# A nanobody against an SCP2 domain-containing protein from Thermoplasmatales

Starting nanobody: EVQLVESGGGLVQPGGSLRLSCAASGFTFSRGHIIGWVRRAPGKGEELVAYIWLEFDVTWYADSVKGRFTISADISKNTAYLQMNSLRVEDTAVYYCARSGGLGFSRGELSYWGQGTLVTVSS

Target, possibly one domain of the protein: MASSDILKEMIGQFSGNELVKKEIAGFDKTFQFSTTEGKDYFVTVTSGDVKFAEGKAPSASVTITGKDEVLSDLYLGKADPVMSYMSGKIKVSGDIMSATKIMGLLKKLKK

Here is the predicted structure of the unmutated complex.
Amino acid sequence: MASSDILKEMIGQFSGNELVKKEIAGFDKTFQFSTTEGKDYFVTVTSGDVKFAEGKAPSASVTITGKDEVLSDLYLGKADPVMSYMSGKIKVSGDIMSATKIMGLLKKLKK
Amino acid sequence: EVQLVESGGGLVQPGGSLRLSCAASGFTFSRGHIIGWVRRAPGKGEELVAYIWLEFDVTWYADSVKGRFTISADISKNTAYLQMNSLRVEDTAVYYCARSGGLGFSRGELSYWGQGTLVTVSS
């Protein structure tokens, strides 16, 4: 299952989640994901709404790059975001503080 | 000046316990911080042992210490702790407390590191 499919499904599962709603209230960011295999997809968070799209965003607050398997493992809670970043398995550019918040939220949700 | 000061290290027998403390000064721990413990054993590189993600009250432990070590923080005392139980000779290292500059504890990423406290586990 491609990492993009996993993330899209998770976004659907988290709609209505009160912790997610609380943590992303007032959040207005676009997160670009780029696999080293060449697949691109992005997530737009606008006033508590989360939308998934294929391809490259017109502009992105954050870009997260990694192997498809690594990104899948992160979304599934099989890999730790801090360890993945420190080992170089993912590269994060742009608004690293927003990336940090979302990765922490994901880790909380996938404990 | 921003400082992290570790304490509580020492010599302990295998199977023993130690509690490390990390007091911050020059800044206040906030919920946006990730606080971690990194150790450096003789002849080895740095190993992240545990971290606590204050905003979400989420912890992580390296497999080598899981079940034996517990990280915690008391924001009101501006202090983080590492409780180390069932210590082994392999836990011998200098232990550093660090505050992340984002997702990582790299020294070049606006992270703050203490000077370290030595833990020696020896019979």
């Amino acid at each position: 299952m491609a990492s993009s499919d996993i993330l899209k499904e998770m976004i659907g599962q988290f709609s209505g989640n009160e912790l997610v709603k609380k943590e992303i209230a007032g959040f207005d960011k676009t997160f670009q994901f780029s696999t080293t295999e060449g697949k691109d997809y992005f997530v737009t968070v606008t006033s508590g709404d989360v939308k998934f799209a294929e391809g490259k965003a017109p502009s992105a607050s954050v870009t997260i790059t990694g192997k498809d398997e690594v990104l899948s493992d992160l979304y599934l809670g099989k890999a730790d975001p801090v360890m993945s970043y420190m080992s170089g398995k993912i590269k994060v550019s742009g608004d690293i503080m927003s990336a940090t918040k979302i990765m922490g939220l994901l880790k909380k949700l996938k404990k | 000046e921003v400082q992290l000061v570790e304490s509580g290290g020492g010599l302990v027998q295998p199977g023993g316990s130690l509690r490390l403390s990390c007091a911050a000064s020059g800044f206040t721990f906030s919920r946006g911080h990730i606080i971690g413990w990194v150790r450096r054993a003789p002849g080895k590189g740095e190993e992240l042992v545990a971290y606590i993600w204050l905003e979400f009250d989420v912890t992580w432990y390296a497999d080598s210490v899981k079940g034996r070590f517990t990280i915690s923080a008391d924001i009101s005392k501006n202090t983080a702790y590492l409780q180390m139980n069932s210590l082994r000779v392999e836990d011998t290292a200098v232990y550093y407390c660090a505050r992340s500059g984002g997702l990582g504890f790299s020294r070049g990423e606006l992270s703050y590191w203490g000077q370290g406290t030595l833990v020696t586990v020896s019979s």

The starting design lay across a mostly helical surface. In its CDR2, Tyr51 hydrogen-bonded to target Asp80, Trp60 rested on target Asp80 and Met83, and Trp53, Phe56 and Val58 covered the target helix running through Thr100 to Lys108. In CDR3, Leu103 and Phe105 met the patch around target Val82, Tyr85 and Met86.

Every structure and effect described here was computed rather than measured. Numbering is sequential along each chain, not by an antibody scheme. Each variant was made from the best design so far, called the template.

## CDR3 and its neighbours

I34T+G104I changed binder Ile34, which grazed target Val82 and Thr100, and binder Gly104, which grazed target Tyr85 and Met86. Relative to the template, the variant was predicted to bind far worse. It had no reliable placement; the loop may need glycine's flexibility, but neither substitution was isolated.

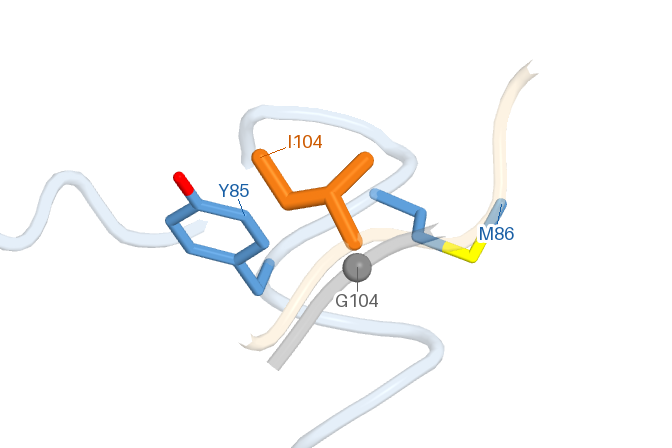
G104I overlaid on the template's pose by target Tyr85 and Met86, with the old residue gray, the new orange and the target's residues blue. The close-ups each come from a single predicted structure, whose polar contacts are dashed; the text follows the consensus of the predictions, so the two can differ.

F56P+G102I+L103H+F105M altered binder Phe56, which lay against target Glu23, Lys101, Gly104, Leu105 and Lys108, and CDR3 residues touching target Val82, Tyr85, Met86, Thr100 and Met103. Once these were introduced, the modelled interaction weakened sharply. No dependable complex emerged, plausibly because several hydrophobic contacts were disturbed together.

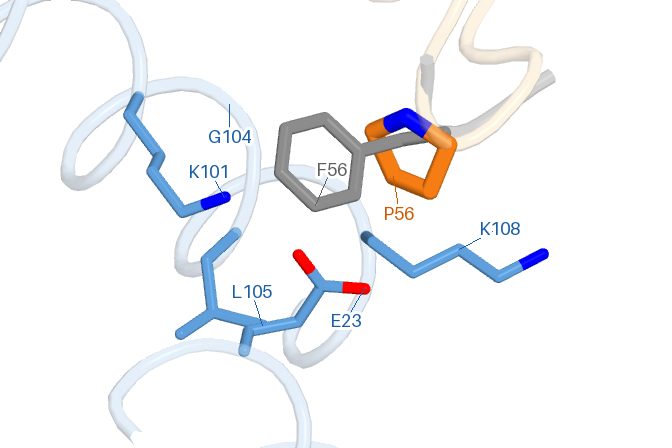
F56P overlaid on the template's pose, with target Glu23, Lys101, Gly104, Leu105 and Lys108.

G102H enlarged a binder glycine that only brushed target Thr100. It greatly lowered predicted affinity. The binding geometry became uncertain, suggesting that this version of the loop accommodated histidine poorly.

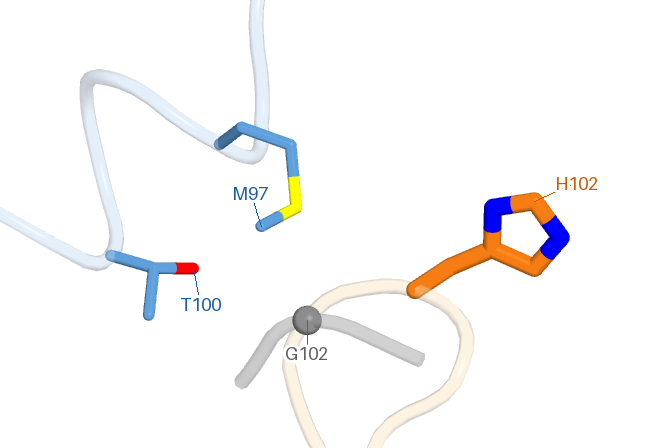
G102H overlaid on the template's pose, with target Met97 and Thr100.

## CDR2 and the target's lysines

E55R+V58Y replaced binder Glu55, salt-bridged to target Lys101 but near target Glu23, and binder Val58, which touched target Lys107 and Lys108. Compared with the template, predicted binding was much worse. The variant found no convincing position; arginine may have repelled the lysine, though tyrosine could also have contributed.

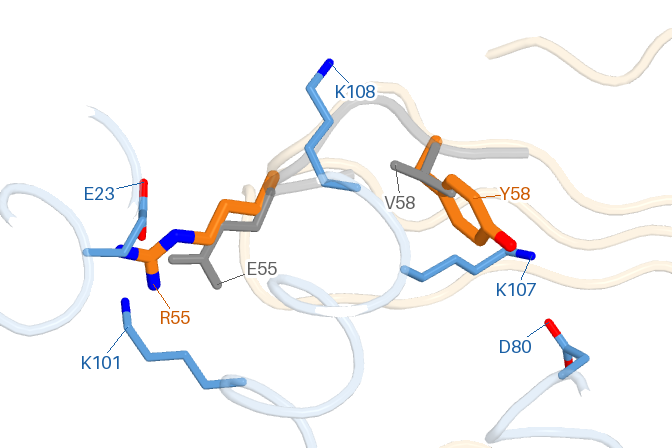
E55R+V58Y overlaid on the template's pose, with target Glu23, Lys101, Lys107 and Lys108.

V58F changed only that valine beside target Lys107 and Lys108. With it, the computed interaction strengthened, and this variant became the template. Phe58 kept both lysine contacts and reached target Gly104, where the absent side chain probably leaves room for a ring. Binder Arg31 gained a salt bridge to target Glu23, while binder Leu103 gained contact with target Pro81 and a backbone hydrogen bond to target Thr100. Binder Tyr51 and Trp53 lost touch with target Lys107 and Met103, respectively.

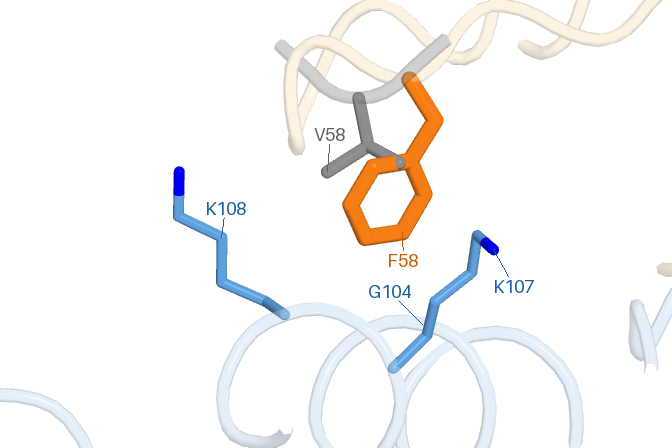
V58F with target Gly104, Lys107 and Lys108.

## The central contacts of CDR2 and CDR3

R31K+Y51H+L103Q+E109T altered the binder's partners for target Glu23 and Asp80, its leucine among target Pro81, Val82, Tyr85, Thr100 and Met103, and a glutamate now without steady contact. The substitutions cut predicted affinity steeply. No trustworthy pose remained; polar glutamine in a largely hydrophobic patch is one possible cause.

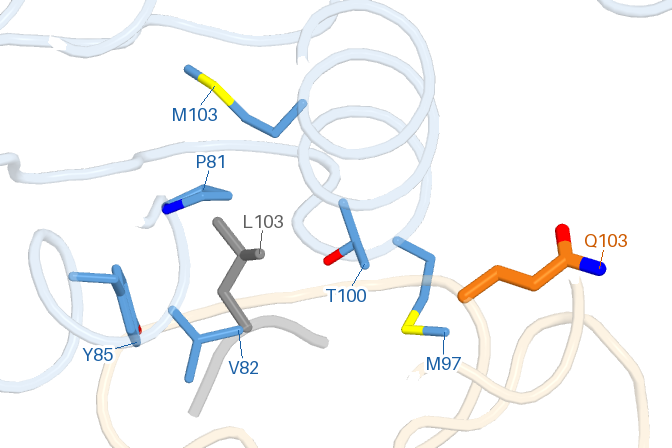
L103Q overlaid on the template's pose, with target Pro81, Val82, Tyr85, Thr100 and Met103.

G102L+G104Y replaced binder glycines that skimmed target Ile96, Met97 and Thr100, and target Tyr85 and Met86, respectively. Against the template, the variant was expected to bind far worse. Its placement was uncertain, perhaps because bulky side chains distorted the loop on either side of binder Leu103.

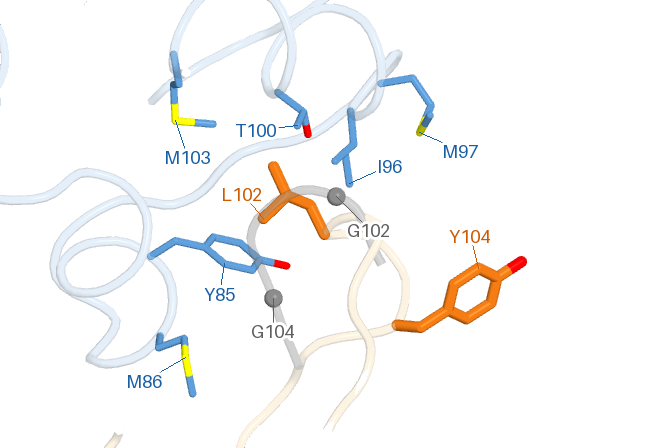
G102L+G104Y with target Tyr85, Met86, Ile96, Met97 and Thr100.

F56Y added a hydroxyl to the binder ring lying on target Gly104, Leu105 and Lys108. Once it was added, the modelled interaction weakened greatly. No reliable complex formed, suggesting that this site could not fit the hydroxyl or satisfy its hydrogen bonding.

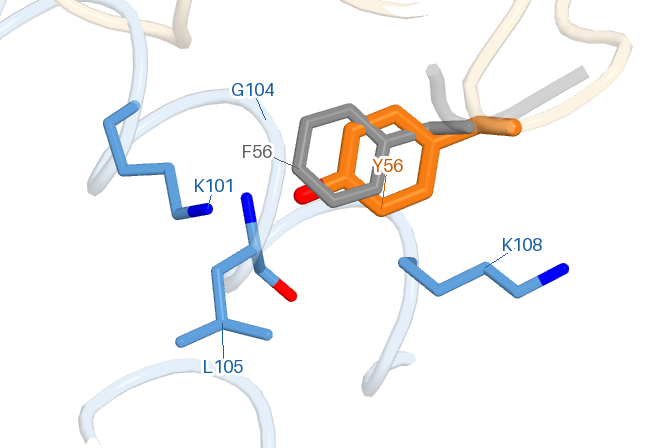
F56Y overlaid on the template's pose, with target Lys101, Gly104, Leu105 and Lys108.

F58D+L103S put small polar residues in place of binder Phe58, on target Gly104, Lys107 and Lys108, and binder Leu103, in the patch around target Tyr85. This lowered computed affinity drastically. The pose was unresolved; lost nonpolar surface probably outweighed any attraction between aspartate and the lysines.

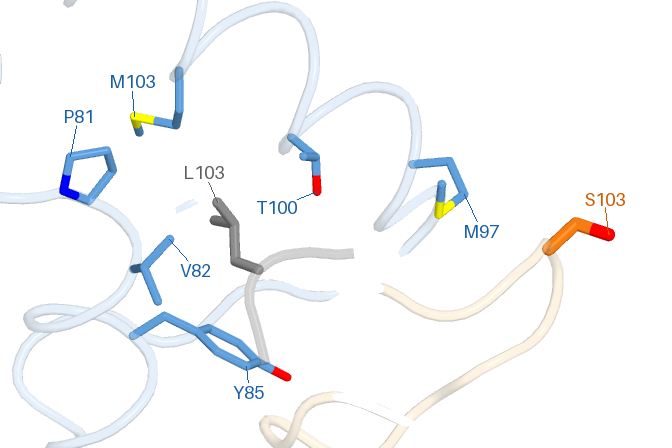
L103S overlaid on the template's pose, with target Pro81, Val82, Tyr85, Thr100 and Met103.

## CDR3 beside target Ile96

G102F replaced the binder glycine lightly touching target Ile96, Met97 and Thr100. Relative to the template, it was predicted to bind worse. The ring settled against target Tyr85 and Ile96, added contacts that do not explain the decline.

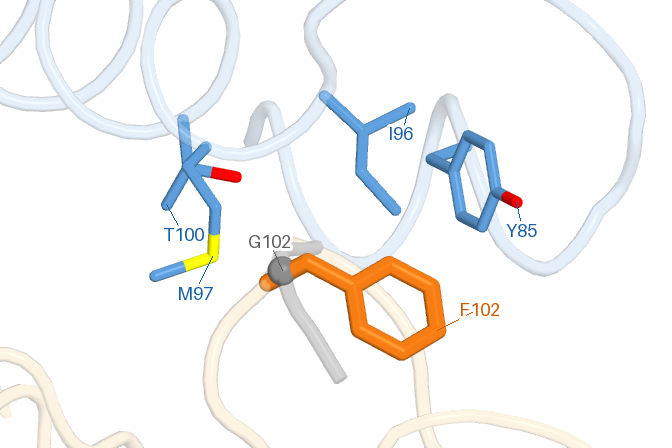
G102F with target Tyr85, Ile96, Met97 and Thr100.

G101L+G102H changed that glycine and binder Gly101, which brushed target Ile96. With both introduced, the modelled interaction strengthened, and the pair was carried forward. His102 lay against target Tyr85 and Ile96, while Leu101 only grazed target Met97 and Thr100. Since histidine alone had fared badly, leucine may have shaped the loop to accept it, although the template had also acquired Phe58 in between.

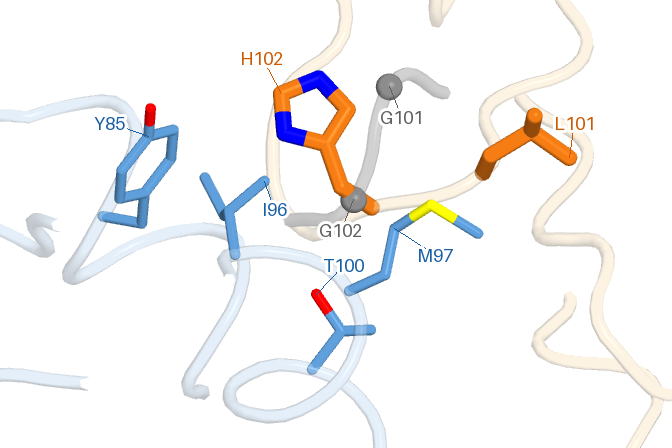
G101L+G102H with target Tyr85, Ile96, Met97 and Thr100.

H102F exchanged the binder histidine on target Tyr85 and Ile96 for a nonpolar ring. It lowered predicted affinity. Phe102 additionally reached target Val92, and contacts appeared elsewhere, but binder Leu103 lost its backbone hydrogen bond to target Thr100 and binder Phe58 left target Gly104. The larger ring may have shifted the binder's seating.

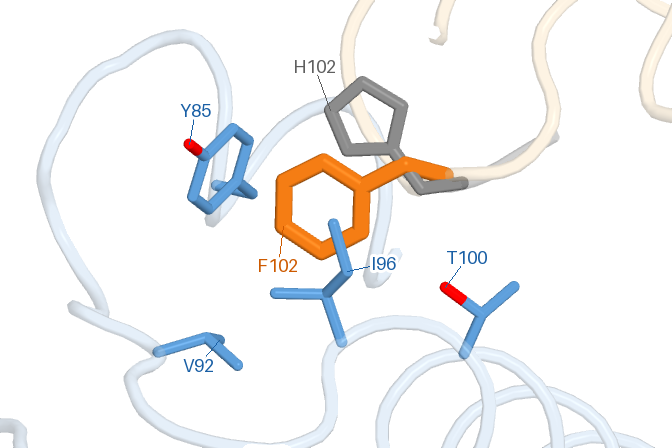
H102F with target Tyr85, Val92, Ile96 and Thr100.

## The CDR2 aromatics

W53M+F58V+S106R+E109S changed binder Trp53, on target Pro81, Val82, Thr100 and Gly104, and binder Phe58, on target Gly104, Lys107 and Lys108, plus two CDR3 residues lacking steady contacts. The variant was predicted to bind better than the template and replaced it. Met53 touched target Gly104, the restored Val58 kept the lysines, and Arg106 and Ser109 had no stable partners. Binder Phe56 regained target Glu23 and Lys101, so smaller neighbours may have let it settle, though no substitution can be credited alone.

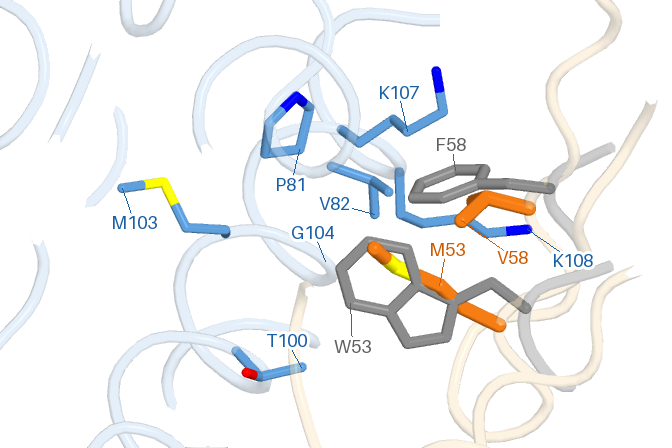
W53M+F58V with target Pro81, Val82, Thr100, Gly104, Lys107 and Lys108.

Y51K+F56E placed charges at binder Tyr51, which hydrogen-bonded to target Asp80 and touched target Val82, and at binder Phe56, seated over target Gly104 and Leu105. Once they were introduced, the computed interaction weakened severely. No credible arrangement emerged; opposite charges nearby apparently could not compensate for lost aromatic packing.

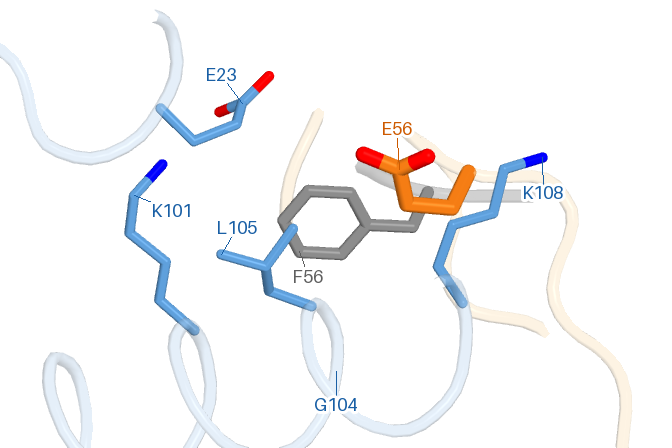
F56E overlaid on the template's pose, with target Glu23, Lys101, Gly104, Leu105 and Lys108.

## CDR1, CDR3 and the flanking phenylalanines

G32S+H102N changed binder Gly32, which had no steady contact, and binder His102, on target Tyr85 and Ile96. The pair reduced expected affinity. Ser32 grazed target Met97 and Asn102 kept only target Ile96. Binder Leu101 lost target Met97, and binder Leu103 lost target Pro81 and Val82, suggesting a looser CDR3.

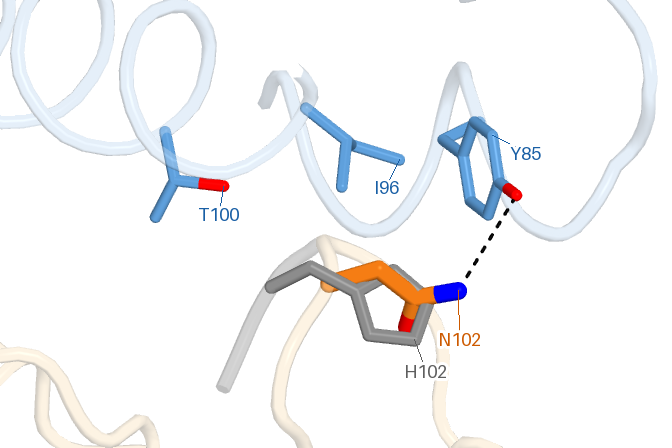
H102N with target Tyr85, Ile96 and Thr100.

F56Y+F105A altered binder Phe56, around target Gly104 and Leu105, and binder Phe105, on target Val82 and Met86. Relative to the template, predicted binding was far worse. The variant could not be placed reliably. F56Y alone had done similar harm, so alanine's share remained unknown.

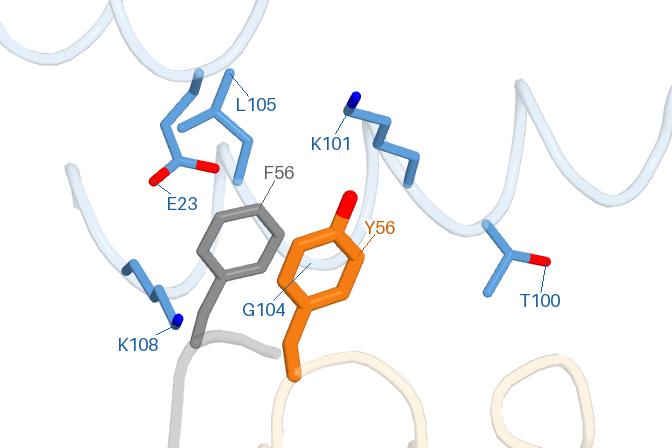
F56Y with target Glu23, Lys101, Gly104, Leu105 and Lys108.

R31K+L110S replaced binder Arg31, salt-bridged to target Glu23, and binder Leu110, which skimmed target Met97. With these introduced, the modelled interaction strengthened, and both were kept. Neither new residue held a steady contact; binder Arg106 gained target Met86, while binder His102 lost target Tyr85. These contacts do not readily explain the gain.

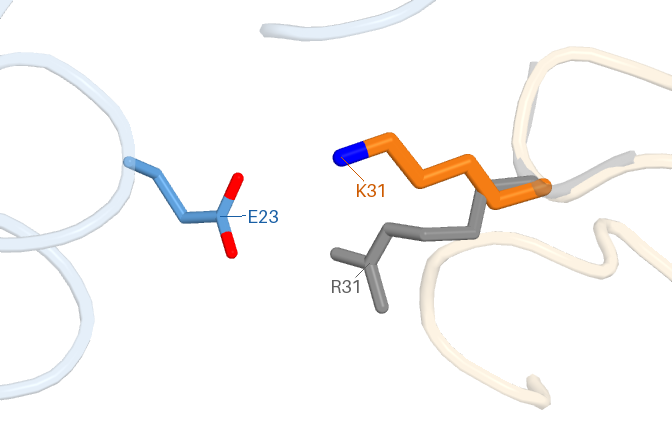
R31K with target Glu23.

## The whole interface

The best design carried R31K+W53M+G101L+G102H+S106R+E109S+L110S and was predicted to bind far better than the start. In its confidently modelled interface, binder Arg106 also hydrogen-bonded to the backbone of target Met86.

Final sequence: EVQLVESGGGLVQPGGSLRLSCAASGFTFSKGHIIGWVRRAPGKGEELVAYIMLEFDVTWYADSVKGRFTISADISKNTAYLQMNSLRVEDTAVYYCARSLHLGFRRGSSSYWGQGTLVTVSS

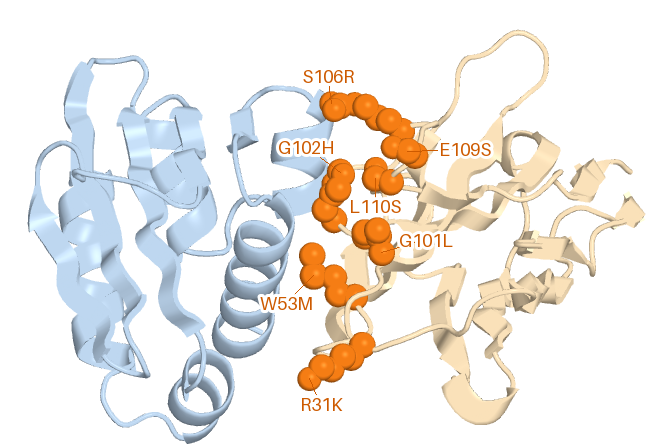
The final complex, with the target pale blue, the binder pale orange and side chains differing from the start as orange spheres.

The predictions favored a hydrophobic core on the binder: Phe56 over target Gly104 and Leu105, Leu103 among target Pro81, Val82, Tyr85, Thr100 and Met103, and Phe105 on target Val82 and Met86. Around it, binder Tyr51 and Trp60 met target Asp80, and binder Glu55 paired with target Lys101. Of these binder residues, only Phe56 was tested alone, and Trp60 was never varied.

They also favored binder His102 beside target Ile96 when accompanied by Leu101, and a nonpolar residue at binder position 58: phenylalanine alongside Trp53, or valine alongside Met53. They disfavored tyrosine at binder position 56 and phenylalanine at 102, as well as combinations that made position 103 polar, enlarged binder Gly104 or reversed the charge at 55.